Engineer: The surface our nanobody covers is a patch of helices and a connecting loop on a helix-turn-helix transcriptional regulator from Morganella morganii.

Target: MKLKDSELNARIGNKIKEIRTTLDMTEDQLAWEVGASVKDISQYESGIMPIPVDTFFLISRVLNVSVIELLSDYFSNSGSEHTLTH

Starting nanobody: EVQLVESGGGLVQPGGSLRLSCAASGRTFGVHQYGWFRQAPGKGRELVASINTGDDITYYPDSVEGRFTISRDNAKRMVYLQMNSLRAEDTAVYYCAALVRSPSNPFISYWGQGTQVTVSS

Co-folded model of the target and the binder:
């Protein structure tokens, strides 16, 4: 999977961090649960590095949220009229 | 499905060394990675070392890199943590962990009961 732009990466990363911290889960714990390095998790959350698609789905399952929810801030901010409410 | 038993904890002086052992049993063929976590009183659990079983690639956070080494002995189903240059802030309960790929679910974590490491003069 290839993410198209830095804004997408930043929105997804921020959403992951938001949900993870709401769950009282550290970056170390998320990295462990998805089988990724802690450095990679930190870079995904800051938006520096694109998230591989298989890792993205693992993160959604670990955080117990849908892929749609992880993308929600991007689509809400980019075009509110065409959001997932349809 | 995977049972983990830690040993080797104890009291050690600052600058000293200690080696923790973890005996793994059960369905260990499915283990994706092993790790060591630690938890100091009143703090969250922190990963301090991990090793991927497929390629033996390791990870260490900055707080322990260069001082701690994780290793495995596959024949004996043992995981080790060599801790050198120990500091007071390394005082914690240390847990062995295994991450297992489930046939029907994502990864499942198994944990040992922990072994106490105390670094004090």
């Amino acid at each position: 999977m290839k993410l198209k732009d830095s804004e997408l990466n930043a929105r997804i990363g921020n959403k992951i961090k938001e949900i993870r911290t709401t769950l009282d889960m550290t970056e170390d714990q998320l990295a462990w649960e998805v089988g990724a390095s802690v450095k990679d998790i930190s870079q995904y959350e800051s938006g520096i590095m694109p998230i591989p698609v298989d890792t993205f789905f693992l993160i959604s399952r670990v955080l117990n949220v849908s892929v749609i929810e992880l993308l929600s801030d991007y689509f809400s901010n980019s075009g509110s009229e065409h959001t997932l409410t349809h | 499905e995977v049972q983990l038993v830690e040993s080797g904890g104890g009291l050690v002086q600052p600058g000293g060394s200690l080696r923790l052992s973890c005996a793994a049993s059960g369905r260990t063929f499915g283990v994706h990675q092993y790790g060591w976590f630690r938890q100091a009183p009143g703090k969250g659990r922190e990963l301090v070392a991990s090793i991927n079983t497929g390629d033996d690639i390791t990870y260490y956070p900055d707080s322990v890199e260069g001082r701690f080494t994780i290793s495995r002995d596959n024949a004996k189903r043992m995981v080790y943590l060599q801790m050198n240059s120990l500091r007071a802030e390394d005082t914690a309960v240390y847990y062995c962990a295994a991450l297992v790929r489930s046939p029907s679910n994502p990864f499942i974590s198994y944990w040992g009961q922990g072994t106490q490491v105390t670094v004090s003069s």

Numbering is sequential along each chain, with no antibody scheme. How do the two meet?

Analyst: Every structure and outcome here is computed, and none is measured. The binder's Gln33, Phe37, Ala97, Leu99 and Ser109 gather around target Trp32, while other side chains reach target Asp28, Val34, Val38 and Arg61. Each variant is compared with the reference, the leading design at that point.

Engineer: What does Q33Y do in CDR1?

Analyst: Predicted binding is reduced. Binder Gln33 lies against target Trp32 and hydrogen-bonds to its backbone, whereas the tyrosine variant cannot be placed reliably. The ring may be too bulky here.

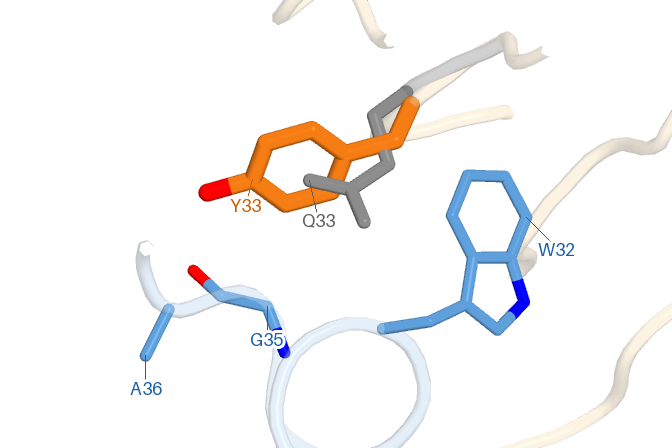
Q33Y is overlaid on the earlier pose near target Trp32, Gly35 and Ala36, with the old side chain gray, the new one orange and target residues blue. Only one of the repeated predictions is pictured each time, with dashes for its possible hydrogen bonds; the text follows the consensus of the predictions, so the two can differ.

Engineer: And N52F, in CDR2?

Analyst: The modelled interface improves. Binder Asn52 has no lasting contact, but phenylalanine rests against target Ser37, plausibly covering loop surface that the smaller, polar residue leaves open. This variant becomes the reference.

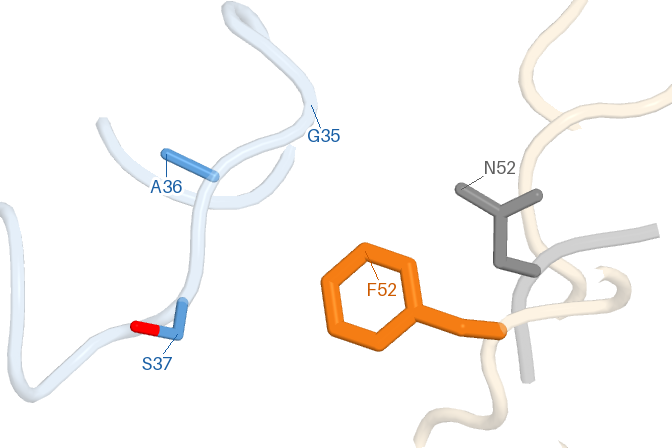
N52F is shown with target Gly35, Ala36 and Ser37.

Engineer: What about Q33T?

Analyst: It is expected to hurt. Threonine still meets target Trp32, as glutamine does, but the neighboring binder His32 loses its hydrogen bond to the backbone of target Gly35.

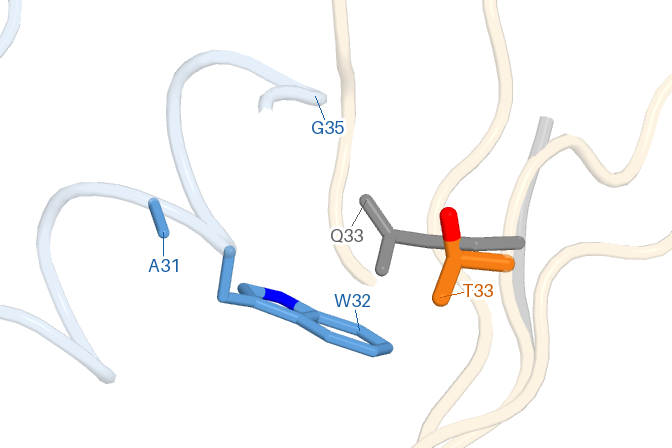
Q33T is shown with target Ala31, Trp32 and Gly35.

Engineer: How does Q33S compare?

Analyst: Serine is computed to be unfavorable too. Contact with target Trp32 survives, and the same bond from binder His32 disappears. Glutamine's length may help hold CDR1 in position for that bond.

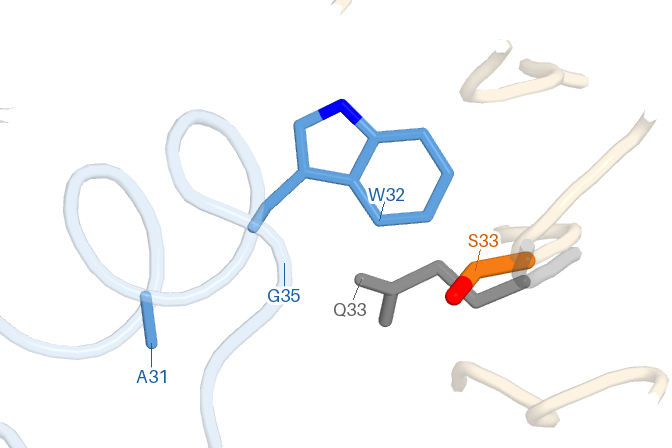
Q33S is shown with target Ala31, Trp32 and Gly35.

Engineer: What happens with Y34L/L99M?

Analyst: The pair is predicted to impair binding. Binder position 34 only grazes target Trp32 with either residue. Met99 keeps leucine's contact with that tryptophan and adds target Glu33, while binder Phe52 gains target Gly35. These gains don't explain the decline, and neither edit can be singled out.

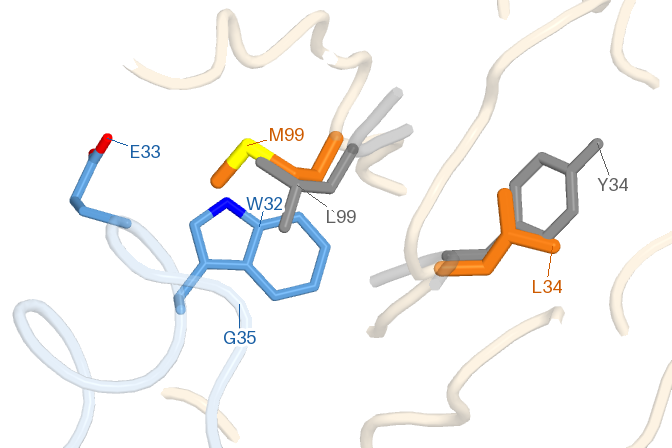
Y34L/L99M is shown with target Trp32, Glu33 and Gly35.

Engineer: And G35Y on the binder?

Analyst: Predicted binding is sharply reduced. The binder's glycine just brushes target Trp32, and with tyrosine no dependable arrangement emerges. The absence of a side chain probably leaves room that the tryptophan needs.

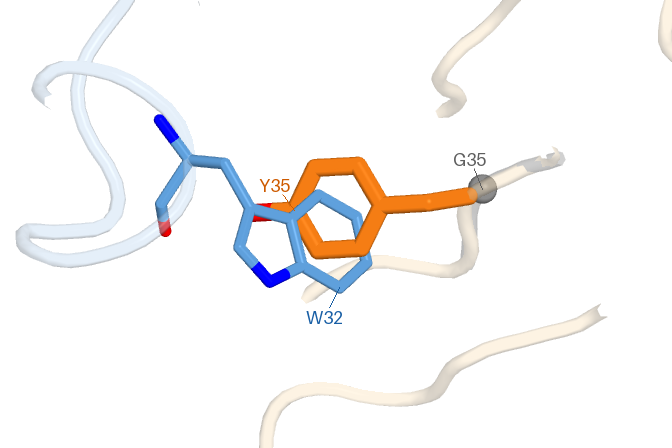
G35Y is overlaid on the earlier pose beside target Trp32.

Engineer: How does F107W fare in CDR3?

Analyst: The modelled interface deteriorates. Binder Phe107 lies against target Val34 and Gly35. Tryptophan keeps both, adds target Glu33 and hydrogen-bonds to the Val34 backbone. However, binder His32 loses both its bond and its packing with target Gly35, so the larger ring may gain contacts at CDR1's expense.

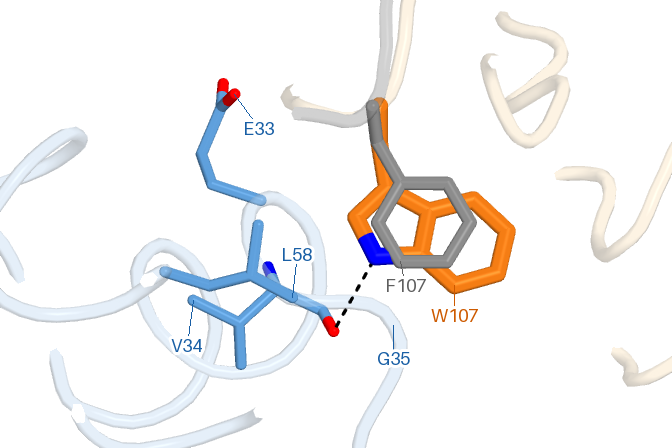
F107W is shown with target Glu33, Val34, Gly35 and Leu58.

Engineer: What about P106L, next door?

Analyst: That edit is expected to help. Binder Pro106 only skims target Leu58 and Arg61 in the reference, while leucine settles against Arg61. Arginine has a hydrocarbon stretch below its charged tip, which may suit leucine. The reference now carries N52F/P106L.

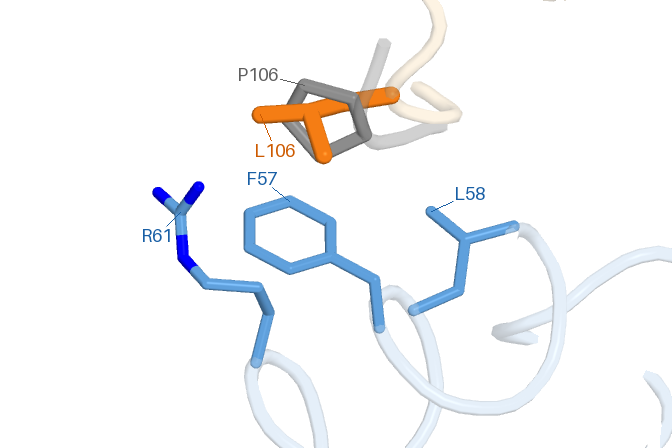
P106L is shown with target Phe57, Leu58 and Arg61.

Engineer: What does N105G/S109T do?

Analyst: Predicted binding is improved, and both edits join the reference. Binder position 105 stays at the fringe of target Leu58. Thr109 keeps serine's hydrogen bond to target Trp32 and now presses against it too. The added methyl could be responsible, but so could glycine's backbone freedom, since neither edit appears alone.

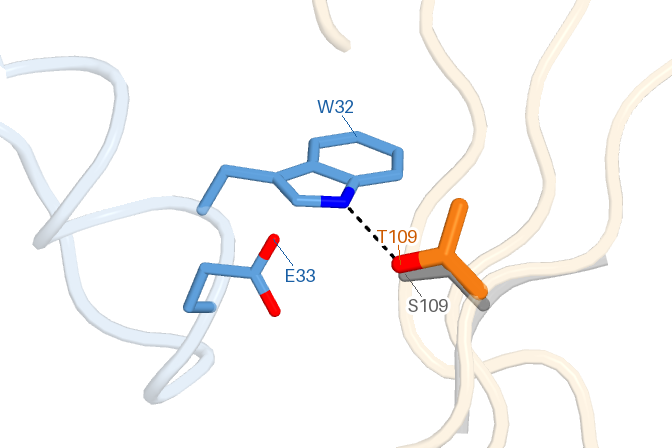
S109T is shown with target Trp32 and Glu33.

Engineer: And Q33T/I108K?

Analyst: The combination is computed to be unfavorable. Binder position 108 makes no sustained contact as isoleucine or lysine. Thr33 retains target Trp32, but the bond from binder His32 to target Gly35 goes. That echoes Q33T alone, though lysine's share is unclear.

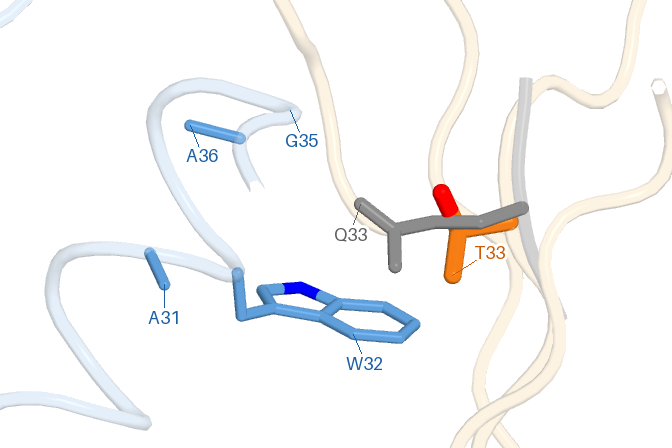
Q33T is shown with target Ala31, Trp32, Gly35 and Ala36.

Engineer: What happens with Y59R in CDR2?

Analyst: The modelled interface deteriorates badly. Binder Tyr59 hydrogen-bonds to target Asp28 and lies against both Asp28 and Val38. Arginine could in principle pair with aspartate, but it meets target Ser37 instead, and binder Phe52 loses its contact there.

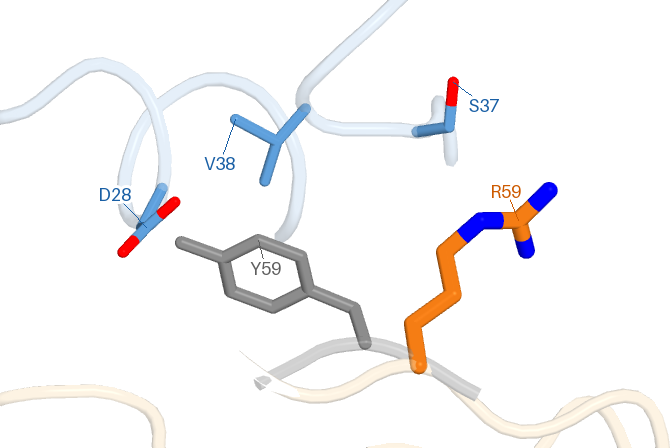
Y59R is shown with target Asp28, Ser37 and Val38.

Engineer: How about G30S/Q33T?

Analyst: Together they are expected to hurt considerably. In the reference, binder Gly30 has no persistent contact and Gln33 meets target Trp32. The variant's placement is too uncertain to read new contacts or divide the blame.

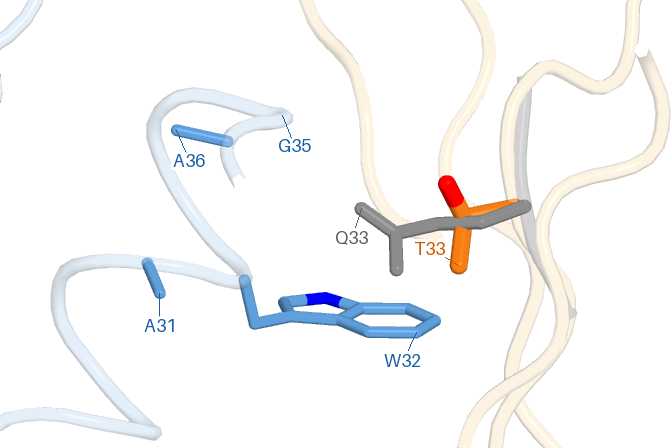
Q33T is overlaid on the earlier pose near target Ala31, Trp32, Gly35 and Ala36.

Engineer: And Q33T/G54S?

Analyst: Predicted binding is greatly reduced, again without a trustworthy model of the complex. Binder Gly54 has no regular target partner to lose. Serine might restrict CDR2, but its effect cannot be separated from replacing Gln33 beside target Trp32.

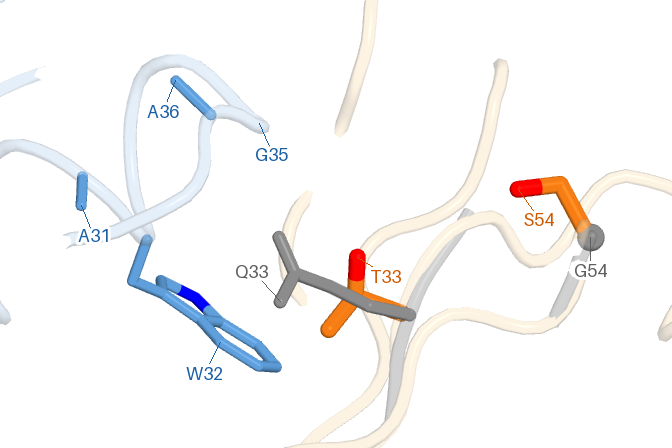
Q33T/G54S is overlaid on the earlier pose near target Ala31, Trp32, Gly35 and Ala36.

Engineer: What does Y59L do?

Analyst: It is predicted to impair binding severely. Like arginine, leucine gives up target Asp28 and Val38 for Ser37, which binder Phe52 then loses. With charged and hydrophobic replacements behaving alike, the site seems to need tyrosine's pairing of ring and hydroxyl.

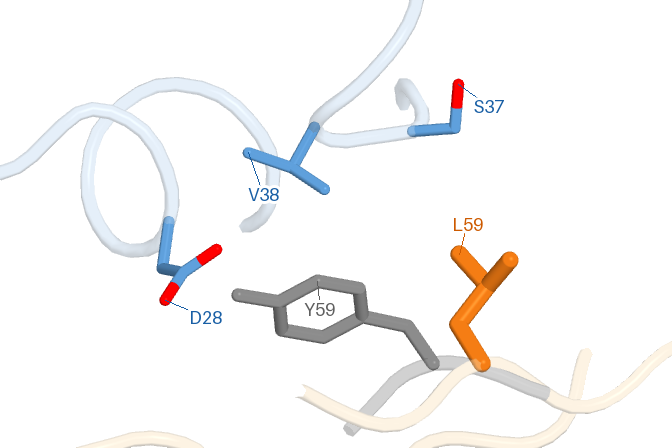
Y59L is shown with target Asp28, Ser37 and Val38.

Engineer: What about Q33T alone on the current reference?

Analyst: Here it is computed to be strongly unfavorable. Threonine keeps target Trp32, while binder His32 again loses its bond to target Gly35. This edit could therefore account for much of the decline in the pairs containing it. The contacts don't explain why it costs more here than earlier or alongside I108K.

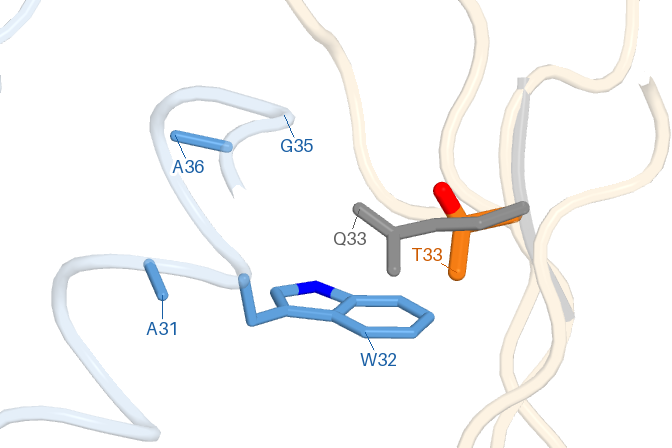
Q33T is shown with target Ala31, Trp32, Gly35 and Ala36.

Engineer: How does H32L/S50F fare?

Analyst: The modelled interface deteriorates markedly. In the reference, binder His32 bonds to target Gly35 and binder Ser50 sits against target Trp32, but the variant has no credible docking position. Leucine's side chain cannot hydrogen-bond, and phenylalanine may crowd the tryptophan. Either or both could matter.

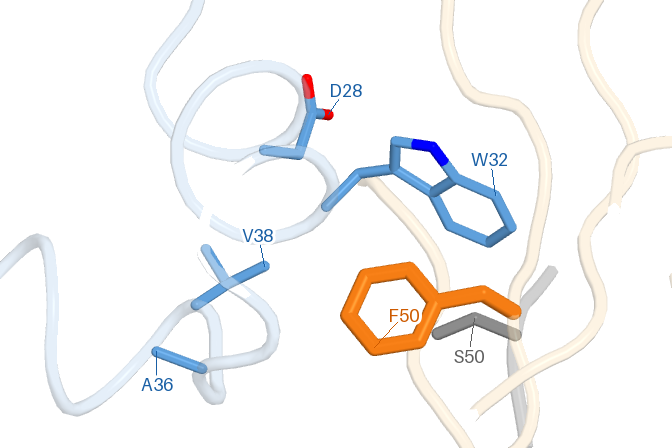
S50F is shown with target Asp28, Trp32, Ala36 and Val38.

Engineer: And F107I/T109W?

Analyst: This pair is expected to hurt a great deal. Binder Phe107 spans target Val34, Gly35 and Leu58, and Thr109 bonds to and touches target Trp32. The variant's orientation is unresolved. Losing the flat ring, or swapping a small hydroxyl-bearing residue for a bulky one, might each be responsible.

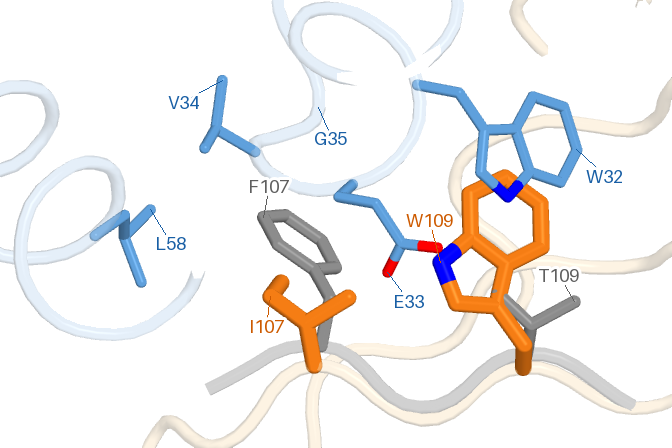
F107I/T109W is overlaid on the earlier pose near target Trp32, Glu33, Val34, Gly35 and Leu58.

Engineer: What does F29S do in CDR1?

Analyst: Predicted binding is essentially unchanged. Neither phenylalanine nor serine at binder position 29 engages the target consistently, which fits that result. The reference keeps Phe29.

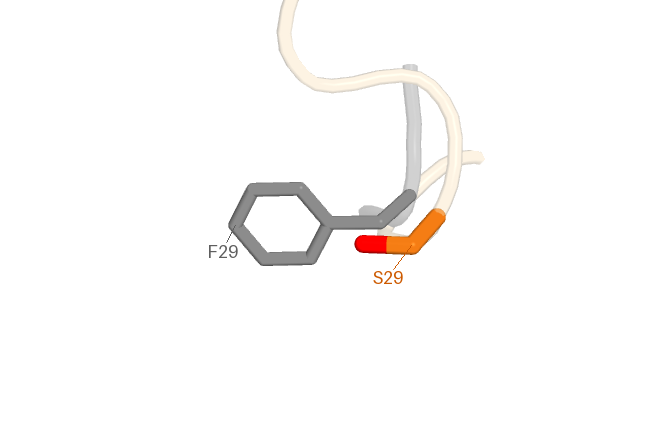
F29S is shown with no target residue close enough to draw.

Engineer: Which design leads overall?

Analyst: The one carrying N52F/N105G/P106L/S109T. Its interface is modelled with confidence, and predicted binding is greatly improved over the start.

Final nanobody: EVQLVESGGGLVQPGGSLRLSCAASGRTFGVHQYGWFRQAPGKGRELVASIFTGDDITYYPDSVEGRFTISRDNAKRMVYLQMNSLRAEDTAVYYCAALVRSPSGLFITYWGQGTQVTVSS

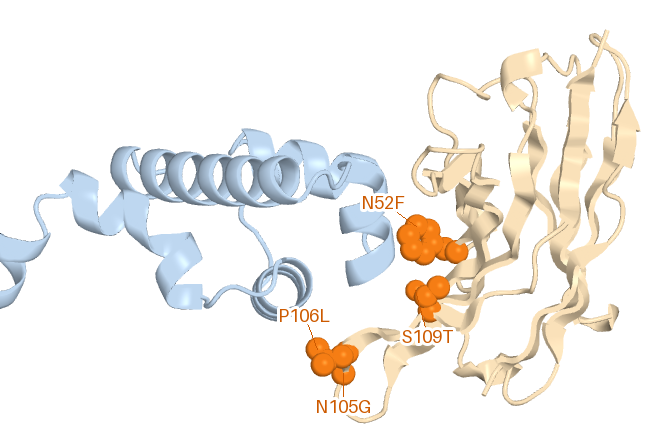
The whole final complex shows the target in pale blue and the binder in pale orange, with side chains that differ from the start as orange spheres.

Engineer: So what does this target want from a binder?

Analyst: The predictions favor a close-fitting pocket for target Trp32, lined by binder Gln33, Phe37, Ser50, Ala97, Leu99 and a small hydrogen-bonding residue such as Thr109, with Gly35 leaving space. They also favor two polar anchors: binder His32 to the target Gly35 backbone, and binder Tyr59 to target Asp28, with its ring against Val38. In the framework, binder Leu47 also meets Asp28, and the Arg45 backbone bonds to target Gln29.

Around that core, they favor hydrophobic side chains: binder Phe52 on target Ser37, Leu106 on target Arg61, and Phe107 across target Val34, Gly35 and Leu58. They argue against aromatic bulk at binder positions 33 and 35, shortening Gln33, replacing Tyr59, and gaining contacts at the cost of the His32 bond.